An antibody Fv against ribosomal protein uL29

The starting design is an antibody Fv that sits across the helices of its target, large ribosomal subunit protein uL29 from a Candidatus Levybacteria bacterium. Every structure and outcome here is a computed prediction, and nothing has been measured in an assay.

Target sequence: MKLNDKKELRGKTSEELAKLLKESYNTLAQLTLDNVQNKLKNTRSMTNTRKEIAVMKTLLNEKAKTEEGEKSV

Starting design: VH: EVKLEESGGGLVQPGGSMKLSCVASGFSRGFYWINWVRQSPEKGLEWVAEIAGLGPSAVTYYAESVKGRFTISSDKSKRSVYLQMNNLRAEDTGIYFCSLNRAYFDYWGQGTLVTVSS VL: QAVVTQESALTTSPGETVTLTCRSSTGAIAGVSEANWVQEKPDHLFTGLIGGTSNRNPGVPARFSGSLIGDKAALTITGAQTDDEAIYFCALLLGAVWVFGGGTKLTVL

In silico complex, binder last:
Amino acid sequence: MKLNDKKELRGKTSEELAKLLKESYNTLAQLTLDNVQNKLKNTRSMTNTRKEIAVMKTLLNEKAKTEEGEKSV
Amino acid sequence: EVKLEESGGGLVQPGGSMKLSCVASGFSRGFYWINWVRQSPEKGLEWVAEIAGLGPSAVTYYAESVKGRFTISSDKSKRSVYLQMNNLRAEDTGIYFCSLNRAYFDYWGQGTLVTVSS
Amino acid sequence: QAVVTQESALTTSPGETVTLTCRSSTGAIAGVSEANWVQEKPDHLFTGLIGGTSNRNPGVPARFSGSLIGDKAALTITGAQTDDEAIYFCALLLGAVWVFGGGTKLTVL
Repeated sequence: MKLNDKKELRGKTSEELAKLLKESYNTLAQLTLDNVQNKLKNTRSMTNTRKEIAVMKTLLNEKAKTEEGEKSV
Repeated sequence: EVKLEESGGGLVQPGGSMKLSCVASGFSRGFYWINWVRQSPEKGLEWVAEIAGLGPSAVTYYAESVKGRFTISSDKSKRSVYLQMNNLRAEDTGIYFCSLNRAYFDYWGQGTLVTVSS
Repeated sequence: QAVVTQESALTTSPGETVTLTCRSSTGAIAGVSEANWVQEKPDHLFTGLIGGTSNRNPGVPARFSGSLIGDKAALTITGAQTDDEAIYFCALLLGAVWVFGGGTKLTVL
């Protein structure tokens, strides 16, 4: 997922982001296994997946803080 | 402030069914990961299942040892999470805790004992 | 299946620094997993300490810190107190599932 996709991710619900985050962790687990077995040709895919995970975690935290502020509504 | 109360545990025969409940209070609105974790003398702590949020789009995840037998679900209006356990086995015996958090195991209930025995 | 391994027991003294470790049978944790640390006190009193490998939960004392050391997750208690005597569990996110270690019994004498 490209860094330009951060804008699209902001429009997703927390549940949608949670699903994508889990899918990304599964992807990273598979890439890691492939790399250990010398099957991974493009190691940048691991780095890109880590960046996507970090972005989604950040967005989930931001949405949680916004929802926390809304509890008083 | 945050309180989790598990209930529904007890004695059940192998092959039987049981439904656990976890009622949450003191939580703000918003997204939470909710997990069932069990503890036994033989295996220590073992993660069982996770539901991502309380909304209608919540997705679920299961430990391989319980997949196909256990179902985690939620009811947002009751601020409750449930664990339906079917085809119970002796190795499912343990204290079942719900844990509710934004990404981590932040809050834990006091546990409910499930004993699967003849 | 992946196995998460922790020291079975460690002993320290008040004021000392002690480090508990946690590793996966499948290898390195850095950049591929998250580690959480949970404290158990009698009777089955669980408290989440560290999430996301290094993020201290609200209300957790500053003497608890989480980090990575080589291919292991680490929980460091800087200036251990007698009240820190407990069992400490690590949980690793391996793919989409959590795997708990066997726990480390920390004794503070």

Numbering runs sequentially along each chain. Heavy-chain F31 and W33 lie against the target around A18, while heavy-chain E50 and R102 form salt bridges with target K22 and E68. Light-chain E34 and L93 meet target Y25, and E34 also pairs with target K57. Each trial makes one or more replacements in the template, the best design so far.

Where does light-chain L93→N stand relative to the template? Far behind in predicted binding. In CDR-L3, the leucine packs against target Y25, but with asparagine no reliable pose emerges. The two side chains are similar in size, so the likely trouble is a polar amide where the aromatic ring favors a nonpolar neighbor.

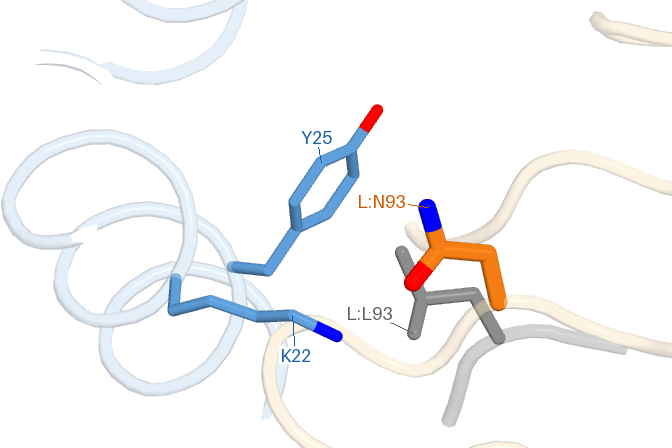
Light-chain L93→N laid onto the template's pose by target K22 and Y25, with the old side chain gray, the new one orange and target residues blue. Here and below, any dashes link polar atoms that lie close in one sampled model; the text follows the consensus of the predictions, so the two can differ.

Would light-chain V32→A hurt the grip on the target? Yes, it is predicted to weaken it greatly. This CDR-L1 valine rests on target L28 and T32, and the variant cannot be placed with confidence. Alanine is probably too short to maintain that packing.

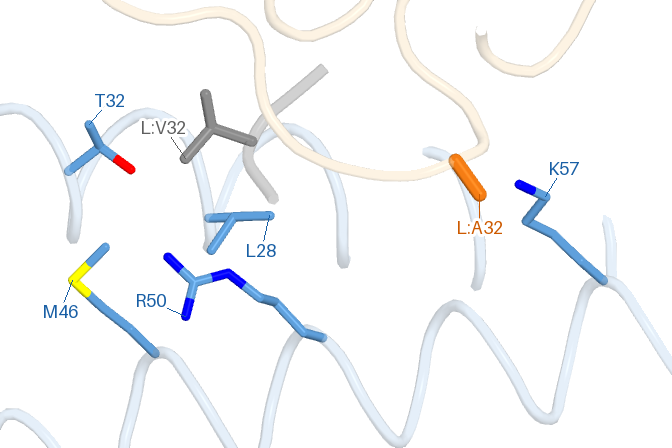
Light-chain V32→A overlaid on the template's pose, with target L28, T32 and R50.

What is the verdict on heavy-chain G53→R + heavy-chain L54→M + light-chain L93→Y? Unfavorable, with much weaker binding expected. In CDR-H2, G53 only grazes target E15 and L54 has no lasting contact. The variant's pose is uncertain. Arginine or tyrosine could crowd the interface, but their effects cannot be separated.

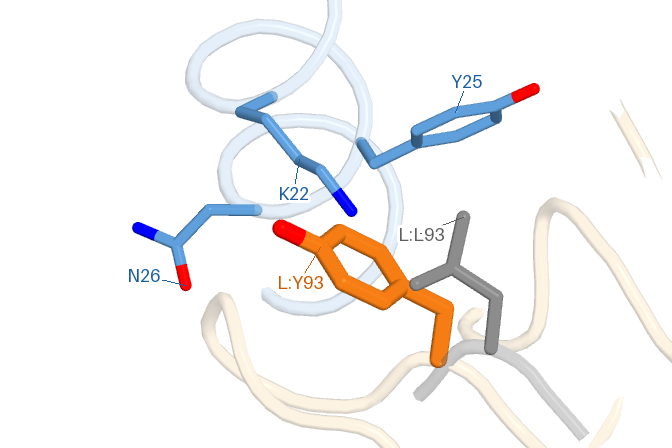
Light-chain L93→Y with target K22, Y25 and N26.

Is heavy-chain F31→P + heavy-chain S57→A + light-chain L93→F a good idea or a bad one? A bad one in the model, where binding drops sharply and no dependable pose remains. F31, in CDR-H1, covers target S14, E15, A18 and L60, and its backbone hydrogen-bonds to E67. Proline lacks both the broad ring and a backbone NH. That is one plausible cause, though the leucine on target Y25 and a serine skimming target E15 change too.

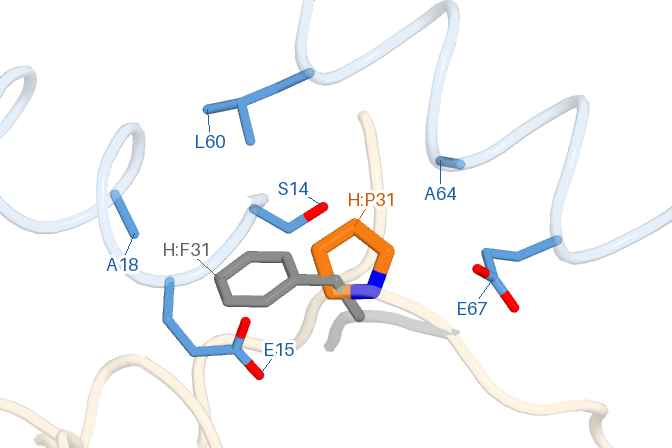
Heavy-chain F31→P with target S14, E15, A18, L60, A64 and E67.

What happens to binding with light-chain V97→T? It is predicted to rise, and this variant becomes the template. Threonine keeps valine's branched shape and adds a hydroxyl. Neither makes steady contact with the target from this CDR-L3 position, so the contacts do not explain the gain.

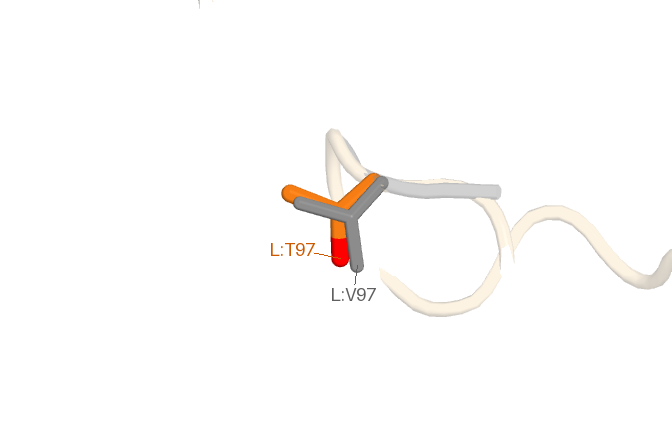
Light-chain V97→T, with no target residue close enough to draw.

Is binding impaired by heavy-chain R29→G + light-chain A30→T + light-chain T53→I? Yes, severely, by prediction. R29 brushes target E67, A30 brushes target T32 and R50, and T53 has no steady partner. None of the new residues holds a contact. The pose shifts and heavy-chain F31 loses its backbone hydrogen bond to target E67, suggesting that peripheral loop residues can influence how the whole Fv sits.

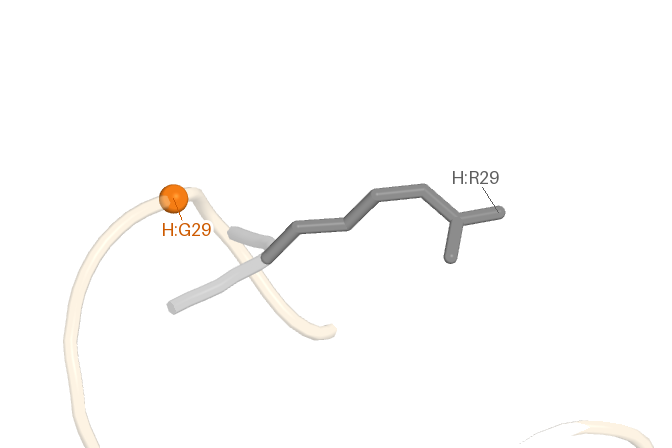
Heavy-chain R29→G, with the old binder laid onto the new pose and no target residue close enough to draw.

How does light-chain L93→K compare with the template? Its computed binding falls far behind, and its placement is unresolved. Lysine puts a flexible, charged side chain where leucine meets target Y25. Together with the asparagine result, this suggests a preference for nonpolar packing here.

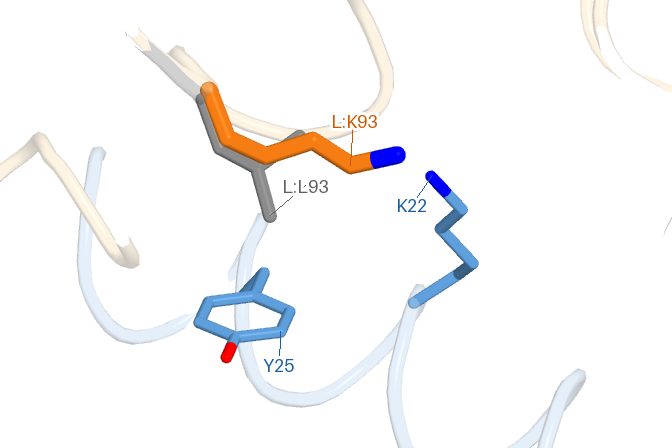
Light-chain L93→K superimposed on the template's pose, with target K22 and Y25.

Would light-chain A30→I + V32→F + G95→T loosen the grip? Yes, the model expects a large loss and finds no convincing pose. V32 packs on target L28, A30 lies at the edge of target T32 and R50, and G95 skims target Y25, N26 and A29. Every replacement adds bulk, possibly more than this face can accommodate.

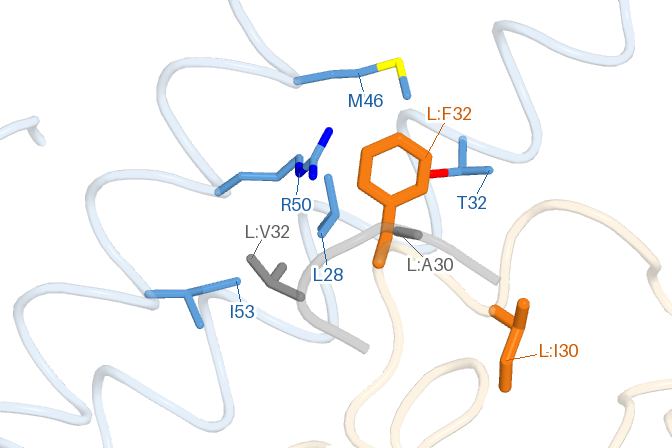
Light-chain V32→F + A30→I with target L28, T32, R50 and I53.

How does heavy-chain S28→I + heavy-chain L54→K + light-chain L93→F fare? Unfavorably, with far weaker predicted binding. In this template, S28 packs on target K71 and L54 just reaches target E15. Lysine might complement that glutamate, but there is no trustworthy pose to show it. Phenylalanine facing target Y25 is again a suspect, though it is not tested alone.

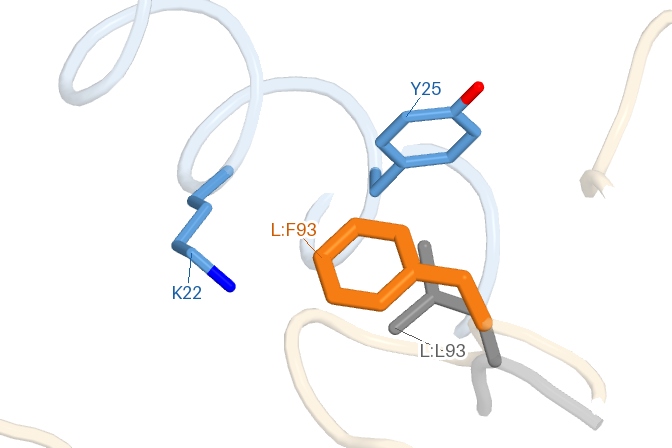
Light-chain L93→F with target K22 and Y25.

Does heavy-chain S57→K + light-chain V32→W + light-chain G95→H help or harm? It harms modelled binding greatly and leaves the pose undetermined. Large rings replace the valine on target L28 and the glycine near target Y25, N26 and A29. Crowding there could outweigh anything lysine offers near target E15.

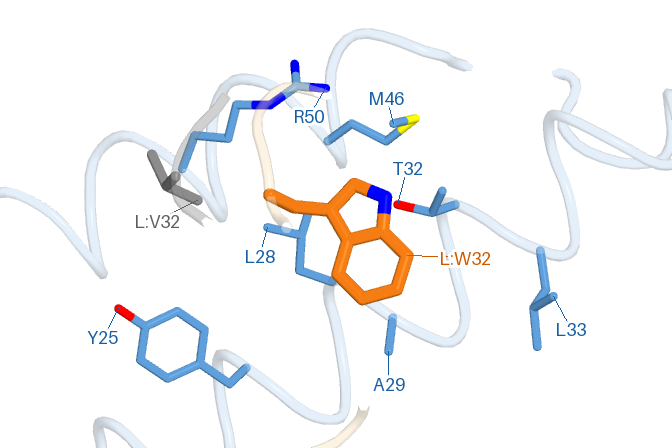
Light-chain V32→W laid onto the template's pose, with target Y25, L28, A29 and T32.

Which way does binding go with heavy-chain R29→T + heavy-chain L54→R + light-chain G95→N? Steeply down, in the prediction, with no settled pose. The old residues make only glancing contacts, with target E67, E15 and the surface around N26 respectively. Glycine's small size or backbone freedom may matter at light-chain 95, but it is never replaced on its own.

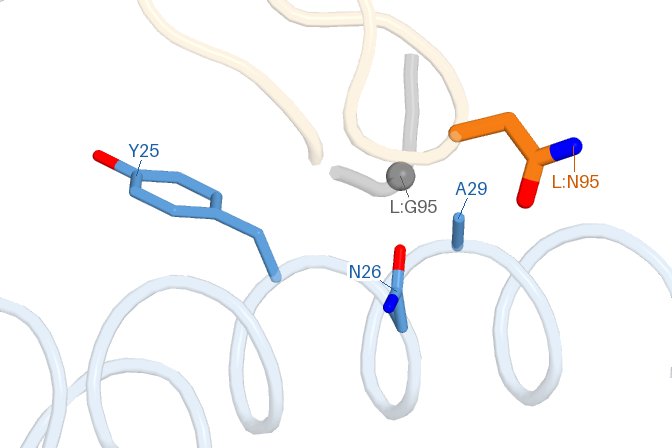
Light-chain G95→N with target Y25, N26 and A29.

Does heavy-chain R102→Y impair binding? Yes, predicted binding is weaker. This CDR-H3 arginine packs against target E68 and forms a salt bridge with it, whereas tyrosine offers it only a hydrogen bond. Heavy-chain F31 also loses its backbone bond to target E67. In this setting, the neutral hydroxyl apparently cannot make up for the charge pair.

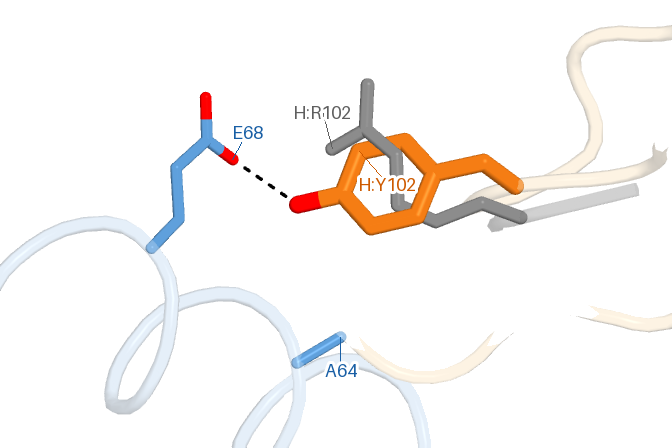
Heavy-chain R102→Y with target A64 and E68.

Where does heavy-chain R102→Y + A103→L + Y104→D stand? Ahead in predicted binding, and it becomes the template. Tyrosine now packs on target A64 and hydrogen-bonds to its backbone, giving up arginine's bridge to E68. L103 packs on target N61 and K65, where alanine scarcely reached N61. D104 forms a salt bridge with target K57, which the old tyrosine only grazed. Since R102→Y alone does worse, its new neighbors make the difference, probably through added packing and charge pairing, though their shares are unknown.

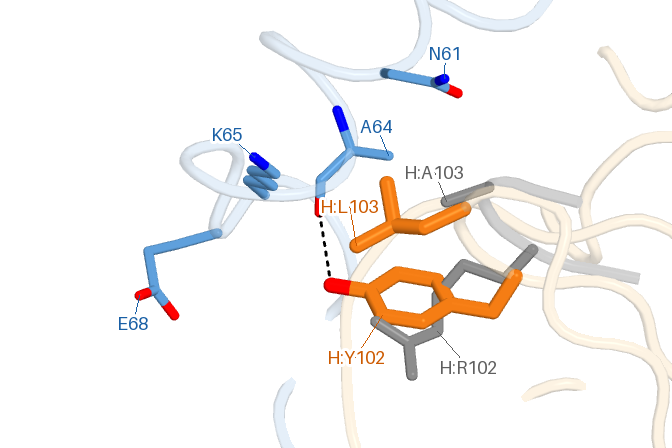
Heavy-chain R102→Y + A103→L with target N61, A64, K65 and E68.

Would heavy-chain G30→N + F31→L + A58→L weaken the hold on the target? Yes, by a wide computed margin, and the Fv has no clear placement. G30 lightly touches target A64 and E67, and A58 lightly touches target E15. F31 spans target S14, E15, A18, L60 and A64. Leucine may cover that patch poorly, although the other replacements could also interfere.

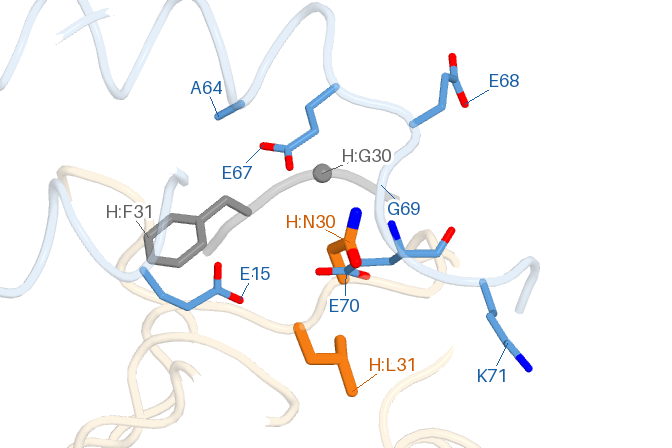
Heavy-chain F31→L + G30→N overlaid on the template's pose, with target E15, A64, E67 and E68.

What is the verdict on heavy-chain S28→A + light-chain G27→L + light-chain L93→P? Unfavorable, as weaker binding is expected. A28 and L27 gain packing on target E68 and L33 respectively, and proline still packs on target Y25. Heavy-chain W33 picks up target L21, while heavy-chain Y102 loses its packing on target A64. That loss may contribute, but the contacts give no clear explanation.

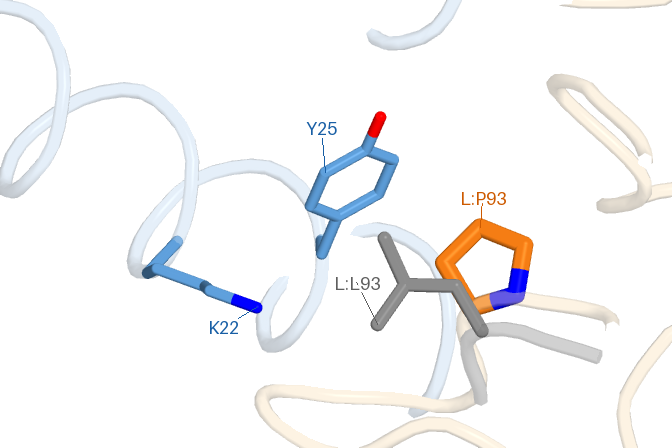
Light-chain L93→P with target K22 and Y25.

Is heavy-chain R29→G + heavy-chain G55→K + light-chain A96→R a good idea or a bad one? A good one: predicted affinity rises, and this becomes the template. K55 packs on target E15 and forms a salt bridge where glycine hardly touched. R96 bridges to target E23 and keeps alanine's contacts with K22, trading a backbone hydrogen bond to N26 for packing.

G29 gives up the bridge that R29 had come to make with target E68, while heavy-chain G30 gains a backbone hydrogen bond to target A64. Heavy-chain S57 and light-chain S33 lose their packing on target E15 and Y25. The new charge pairs plausibly outweigh the losses, but no replacement can be credited alone.

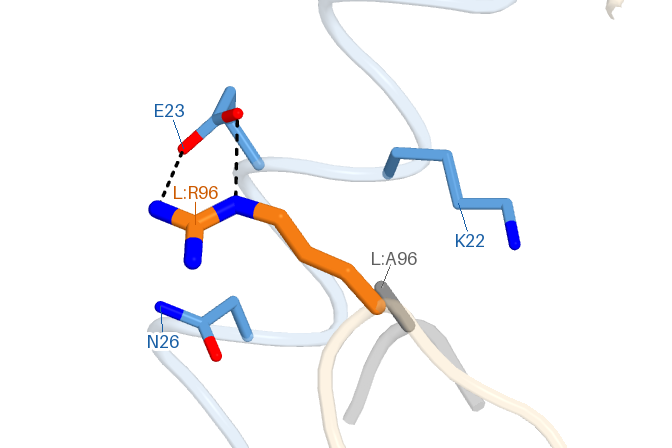
Light-chain A96→R with target K22, E23 and N26.

What happens with heavy-chain F31→G + light-chain G52→S + light-chain L93→I? Binding is predicted to fall a long way. Isoleucine still packs on target Y25, and S52 gains a hydrogen bond to target K57, but G31 merely brushes target S14 and L60. Heavy-chain G30 loses its bond to target A64, W33 trades target K22 for L21, and D104 gains a hydrogen bond to target N61. The missing aromatic ring is the likeliest cause, though it is not isolated.

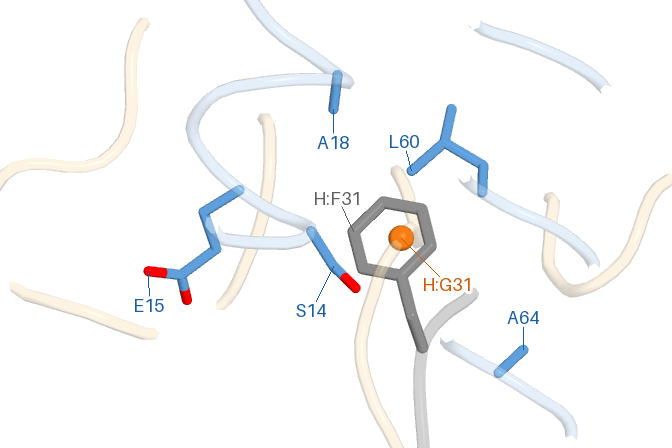
Heavy-chain F31→G with target S14, E15, A18, L60 and A64.

Is binding impaired by heavy-chain K55→N + light-chain L93→F + light-chain R96→K? Yes, heavily in the model, with no credible pose. Asparagine cannot keep the salt bridge to target E15, and phenylalanine adds bulk at target Y25. Lysine retains a charge that could pair with target E23, but has a shorter reach than arginine. Any of these may contribute.

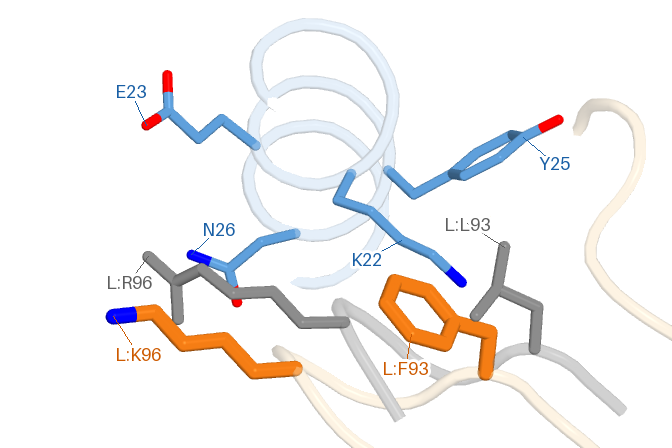
Light-chain L93→F + R96→K with target K22, E23, Y25 and N26.

The best design carries heavy-chain R29→G + G55→K + R102→Y + A103→L + Y104→D and light-chain A96→R + V97→T. Its predicted binding is far better than the start's, with moderate confidence in the modelled interface.

Final design: VH: EVKLEESGGGLVQPGGSMKLSCVASGFSGGFYWINWVRQSPEKGLEWVAEIAGLKPSAVTYYAESVKGRFTISSDKSKRSVYLQMNNLRAEDTGIYFCSLNYLDFDYWGQGTLVTVSS VL: QAVVTQESALTTSPGETVTLTCRSSTGAIAGVSEANWVQEKPDHLFTGLIGGTSNRNPGVPARFSGSLIGDKAALTITGAQTDDEAIYFCALLLGRTWVFGGGTKLTVL

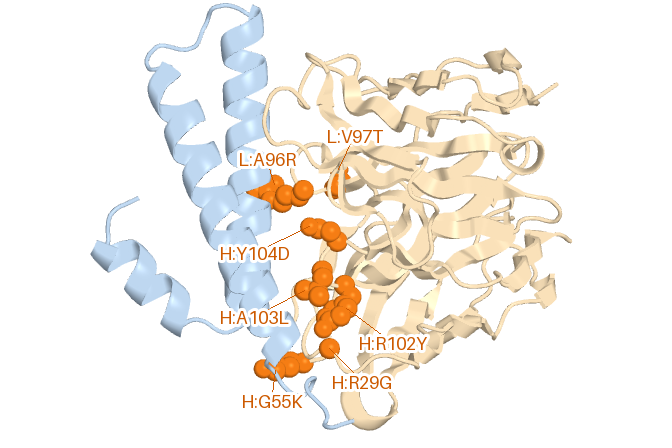
The final complex, with the target pale blue, the binder pale orange and side chains that differ from the start as orange spheres.

The predictions favor a binder that combines fitted nonpolar packing with complementary charges. Heavy-chain F31 and W33 provide aromatic cover around target A18 and L60, and heavy-chain Y102 and L103 pack along target N61, A64 and K65. Light-chain L93 on target Y25 and V32 on target L28 appear to need compact, nonpolar side chains. Around these, acidic heavy-chain E50 meets target K22, acidic heavy-chain D104 and light-chain E34 meet target K57, and basic heavy-chain K55 and light-chain R96 meet target E15 and E23.

The same predictions argue against a polar or charged residue at light-chain 93, shrinking light-chain V32, or introducing heavy-chain Y102 without its accompanying CDR-H3 replacements. With less certainty, because these changes occur only in combinations, they also disfavor removing the ring of heavy-chain F31 or adding bulk at light-chain 32, 93 and 95.